Design review of a nanobody against a Bacillales SMI1/KNR4 family protein

The target is an SMI1/KNR4 family protein from Bacillales, and the sequence used here may cover just one domain of it.

Target sequence: MDIELATFIDNGNLKQYTQNKIHSQNSVYGQFNDEVKSIDIGAWEVKYIDDLDGGYLYLYLPAEINKSIGGYGEVTEFLVRNQNGKLVIVDWYTGSKDSYDFIVRGENVKIHNPNIWNESEWVMELDSLEY

The binder is a nanobody (VHH) of 122 residues.

Starting design: QVQLQESGGGLVQPGGSLRLSCSASGSLDKFLLVGWYRQALGKQRELVANITPGDYTYYIDSVKGRFTISRDNAKNMVYLQMNSLKPEDTAVYFCNALELVSLLLLEFEDYWGQGTQVTVSS

This is the structural model for those sequences.
């Protein structure tokens, strides 16, 4: 599944991670009970955070994911930066125990560092653990 | 589906004011961000201001204190009040709305107006 990510994600490492994340989520579809039927976005928030390199939009999106069998709630967070006159996603994280992000990125789950995808050592360690 | 149309551009002297309006053909409630971009001759389109559903606003540094973005959801309108205009503000101004189409697939859709010309010249 190809997605038009270039408009919203400029960082090559985050692009690759995002493609792997989306691909991983889709690879379990072979069982009928895993199909998502609808997503209900809850009381979402968008804030400007002025304590990082030049400021960021922080997006907090609580969602209810409804599947063929049951459903669950989860929160997805985004950091967004104005980069040369356009808005780009510089990180995103879905905070559930079984999420791709939790499994791959480990226990420090808050998105605090907008430059994390430029940190070569961290990215290299992450690539060695991707499933 | 949602169509955006700008109005309110024109020729103004330095130090003057203009109010841009953007009319949406449908509800603004589904958009993650609504805002204004501008494109000067020979330059890339750049963000000017955004407003969120919770009325948080963002402005680029060159317009802070001079420009004010607002919206009226009942009328499906977005506004940009531009005060203390400078020649550097000369550009085509575009209304923009960003919709999150699929959270699981990280799919977004941009909606753009046709643009309205603002010219600041003595």

Both chains are numbered sequentially, without an antibody numbering scheme. The site is largely hydrophobic and includes the target's strand residues V46, F78, L87, I89 and W92, helical residues L5 and F8, and loop residues W44 and G85. In the starting design, the binder's CDR1 meets target W44, CDR2 lies around target V46, and the leucine-rich CDR3 covers target F8, F78, I89 and W92. Binder framework residue L47 forms a backbone hydrogen bond with target G85. All structures and binding effects described here are model predictions and should not be taken as experimental findings.

1. The substitution E109Q is made in the binder's CDR3, and the predicted outcome for binding is essentially no change. Neither glutamate nor glutamine keeps a stable contact with the target, so this charge appears to matter little. The starting design is retained.

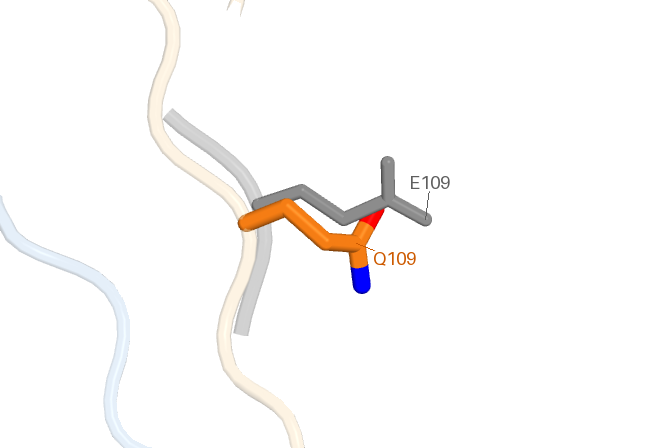
Close-up of E109Q with the old side chain in gray and the new one in orange; target residues, blue in these close-ups, are too distant to appear here. Only one of the repeated predictions is pictured each time, with dashes for its possible hydrogen bonds; the discussion ignores those that don't recur across predictions.

2. For the N50W candidate, altered in CDR2, the predicted verdict is an equivalent binder. Asparagine only grazes target L87, whereas tryptophan rests against target L57 and L87. Meanwhile, binder L32 loses target L59 and binder Y56 loses target K47. The added hydrophobic contact may be offset by these losses, and the substitution is not kept.

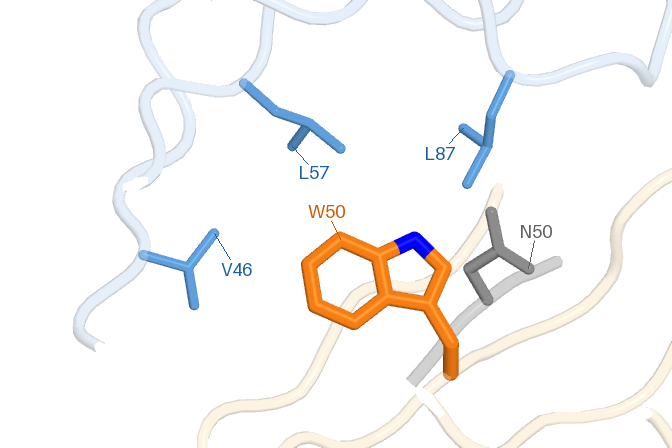
Binder substitution N50W with target V46, L57 and L87.

3. L98F, placed in CDR3 of the best design so far, appears unfavorable to predicted binding. Phenylalanine keeps the leucine's contact with target F8 and also reaches target L87. However, binder L47 loses both its contact with that same L87 and its backbone hydrogen bond to target G85. The larger ring may displace the framework from this patch, and leucine stays.

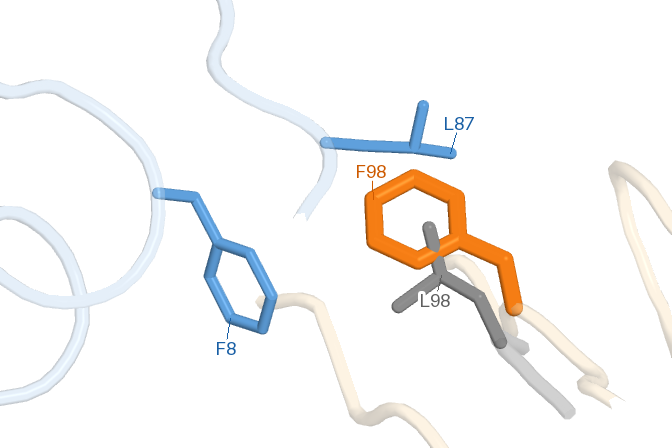
Binder substitution L98F with target F8 and L87.

4. For S102N in CDR3, predicted binding to the target is much higher. Neither serine nor asparagine has a lasting target contact, and the differences lie elsewhere. Binder L33 gains target L87, binder Y58 gains target G85, and binder P53 replaces binder T52 against target V46. Binder L47 gives up target L87 and its hydrogen bond to target G85. Asparagine may favor a loop shape that seats the binder differently, though the contacts do not establish a cause. This candidate becomes the best design so far.

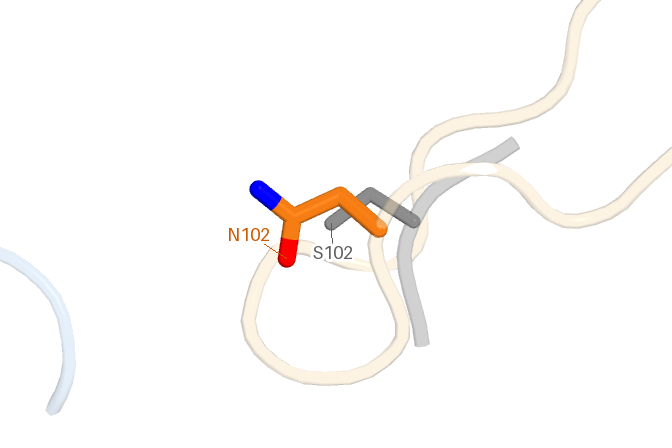
Binder substitution S102N, with no target residue near enough to draw.

5. The Y56F candidate, altered in CDR2, is assessed next, and its modelled binding is far weaker than that of the best design so far. Tyrosine contacts target V46, Y48 and L57, while phenylalanine loses L57 and the binder changes position. Among other rearrangements, binder L47 recovers its original contacts, while binder L33 loses target L87 and binder P53 loses target V46. Since only a hydroxyl is removed, that group probably helps orient the ring and its loop. Tyrosine stays.

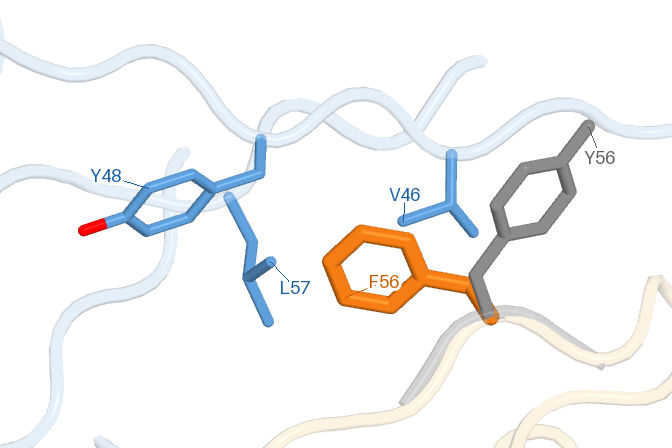
Binder substitution Y56F with target V46, Y48 and L57, the old binder overlaid on the new pose.

6. F31V is introduced into CDR1, and the computed outcome is no appreciable change in binding. Both side chains merely brush target W44, which suggests that the aromatic ring contributes little here. The substitution is not carried forward.

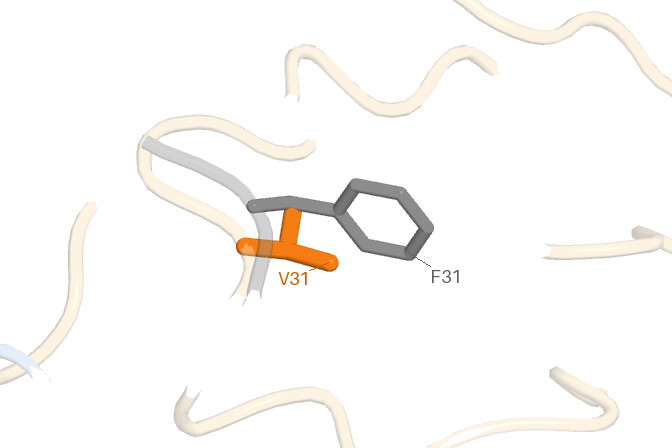
Binder substitution F31V, with no target residue close enough to show.

7. The predicted verdict on F108Y, in CDR3, is an impaired binder. Tyrosine keeps the contact with target F8 and adds target E4, while binder L103 gains target L61 and F78. These gains do not explain the decline. One possibility is that the hydroxyl sheds water beside a hydrophobic patch without finding a good hydrogen-bond partner. Phenylalanine is retained.

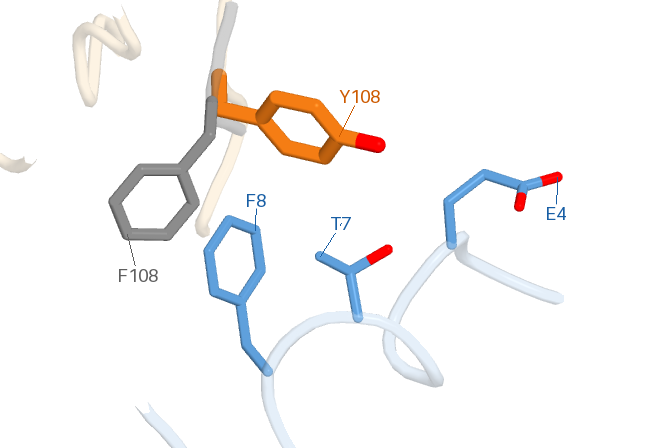
Binder substitution F108Y with target E4, T7 and F8.

8. P53F, placed in CDR2, seems unfavorable to binding in the model. Both residues lie against target W44 and V46, and elsewhere binder L100 gains target I41 and binder L103 gains target F78. The contacts offer no clear cause, but proline restricts the backbone and may hold the loop in a useful shape. Proline stays.

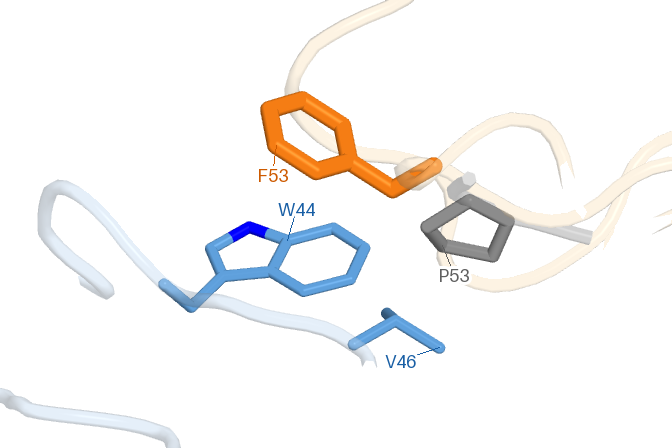
Binder substitution P53F with target W44 and V46.

9. For L104T in CDR3, predicted binding holds steady. The hydrogen bond from this residue's backbone to target Q25 survives, as does its contact with target Y29. Threonine trades contact with target I39 for closer contact with Q25, and binder L105 loses target N26. A backbone interaction can outlast a side-chain change, which may explain the tolerance. The substitution is not adopted.

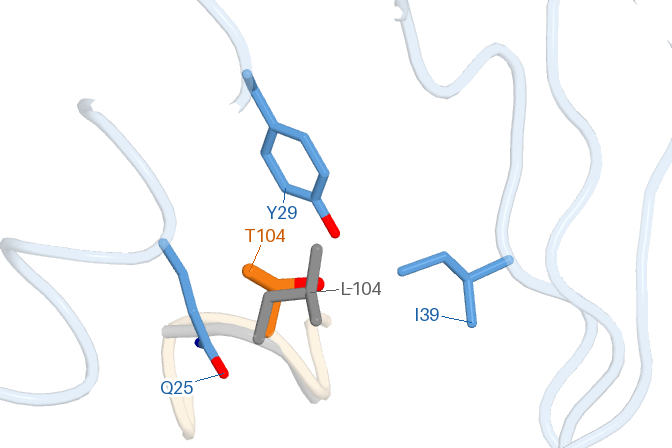
Binder substitution L104T with target Q25, Y29 and I39.

10. The candidate assessed here carries Y56V in CDR2, and its binding is expected to be weaker than that of the best design so far. Where tyrosine lies against target V46, Y48 and L57, valine only skims the first two. The binder moves, restoring the original contacts of its L47 and losing those gained with S102N. Valine is hydrophobic but probably too short to stand in for tyrosine, and it is set aside.

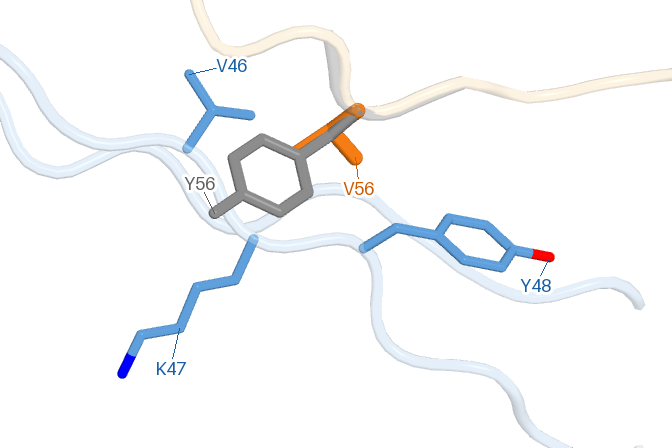
Binder substitution Y56V with target V46, K47 and Y48, the old binder overlaid on the new pose.

11. L106M is made in CDR3, and the predicted outcome is a large decline in binding. Leucine sits against target F78, I89 and W92. Methionine keeps both aromatic partners but exchanges I89 for target L5. The binder also settles differently, with losses that include binder Y56 from target L57 and binder Y58 from target N82. Branched leucine plausibly fits this hydrophobic patch better than a longer, more flexible chain, and it is retained.

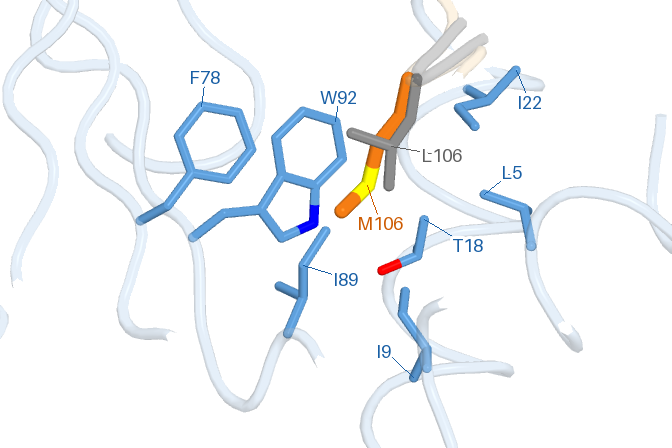
Binder substitution L106M with target L5, I9, T18, I22, F78, I89 and W92.

12. For L103R in CDR3, the computed verdict is an equivalent binder. Leucine contacts target T76, whereas arginine meets target A63 and forms a salt bridge with target E74. Binder L100 gains target F78, but binder Y58 loses target N82 and binder L104 loses target I39. Those losses, or the cost of drawing charges out of water, may cancel the benefit of the salt bridge. Leucine stays.

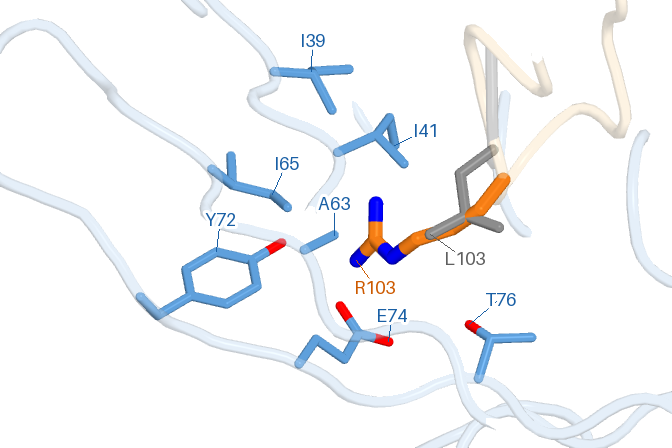
Binder substitution L103R with nearby target residues including A63, E74 and T76.

13. E99Q, placed in CDR3 of the best design so far, appears favorable to predicted binding. Neither residue engages the target consistently. In CDR1, however, binder K30 gains a hydrogen bond to the backbone of target I41 and a contact with target G42, while in CDR2 binder Y58 loses target N82. Removing a negative charge may free the lysine to face the target, although this is an inference. E99Q is carried forward alongside S102N.

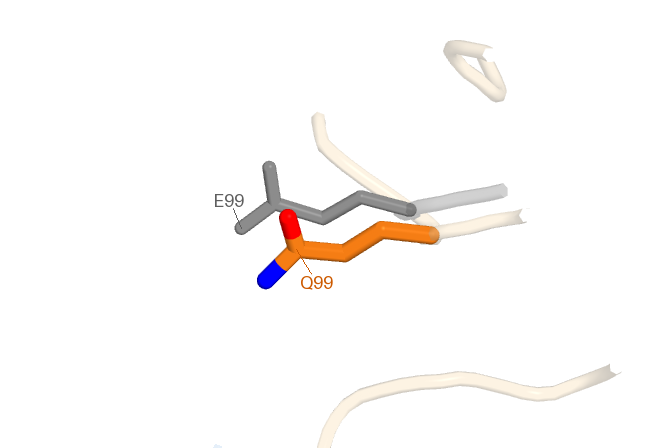
Binder substitution E99Q, with no target residue near enough to draw.

14. For G54I in the binder's CDR2, modelled binding is lower. Glycine makes only glancing contact with target V46 and I49, while isoleucine lies against target V46, Y48 and L57. The extra contact does not account for the result. The loop may need backbone angles that suit glycine and are difficult for a beta-branched residue. Glycine is kept.

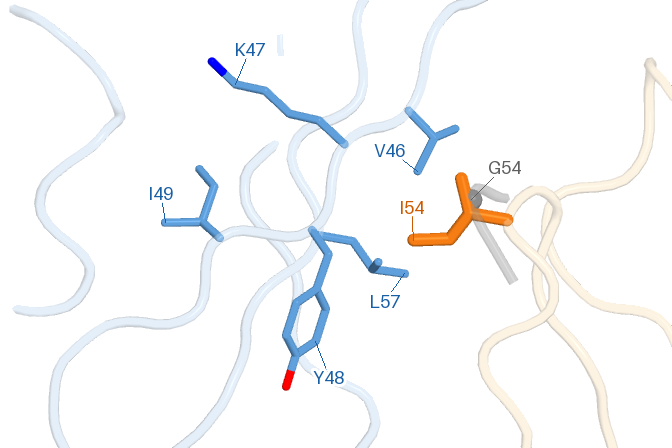
Binder substitution G54I with target V46, K47, Y48, I49 and L57.

15. The Y56Q candidate, altered in CDR2, has predicted binding far weaker than that of the best design so far. In that design, tyrosine hydrogen-bonds to the backbone of target G54 and contacts target L57 and N82. Glutamine instead meets target K47 and bonds to the backbone of target Y48. The binder is repositioned, and its D29 and K30 lose their hydrogen bonds to target W44 and I41, respectively. Taken with the phenylalanine and valine results, this suggests that the position needs both the ring and its hydroxyl. Tyrosine stays.

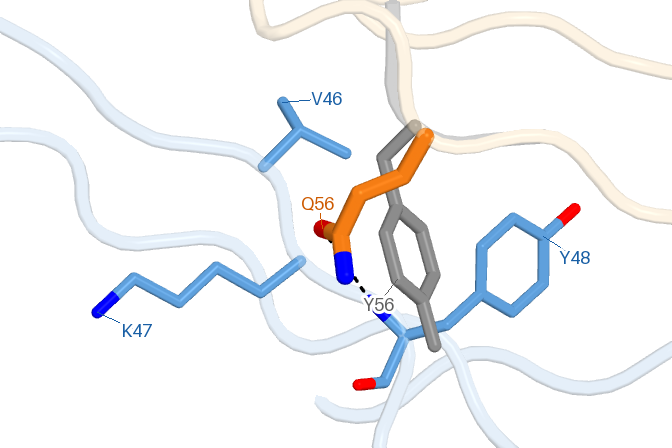
Binder substitution Y56Q with target V46, K47 and Y48, the old binder overlaid on the new pose.

The best design overall carries E99Q and S102N. It is predicted to bind far better than the starting design, and its interface is modelled with confidence.

Final design: QVQLQESGGGLVQPGGSLRLSCSASGSLDKFLLVGWYRQALGKQRELVANITPGDYTYYIDSVKGRFTISRDNAKNMVYLQMNSLKPEDTAVYFCNALQLVNLLLLEFEDYWGQGTQVTVSS

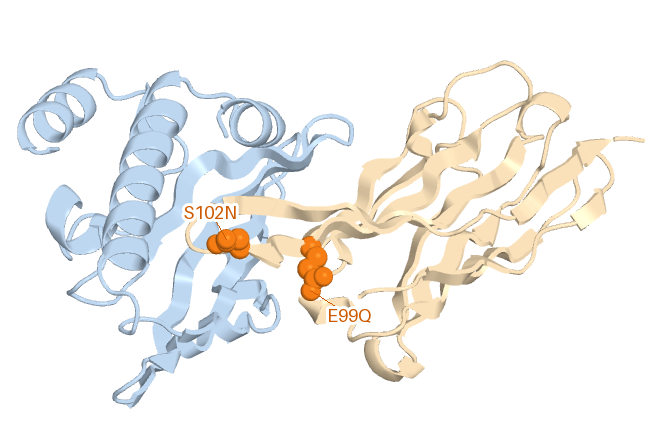
The whole final complex, with the target in pale blue, the binder in pale orange and the side chains changed by E99Q and S102N as orange spheres.

Against this target, the predictions favor a hydrophobic CDR3 face, with binder L106 against target F78, I89 and W92, and binder L98 and F108 against target F8. Leucine is preferred at 98 and 106 and phenylalanine at 108, where even the conservative replacements tried fare worse. In CDR2 they favor tyrosine at 56, which reaches target L57, N82 and the backbone of target G54, together with proline at binder 53 and glycine at binder 54. CDR1 completes the interface around target I41, W44 and L87 through hydrogen bonds from binder D29 and K30 and hydrophobic contacts from binder L32 and L33.

The predictions also favor the neutral amides Q99 and N102 in the binder, which seem to act indirectly. Binder positions 31, 50, 103, 104 and 109 each tolerate the one substitution tried, without benefit. The changes to avoid are replacing Y56, loosening the fit at L106, and adding bulk at 53, 54, 98 or 108 simply to touch more of the target.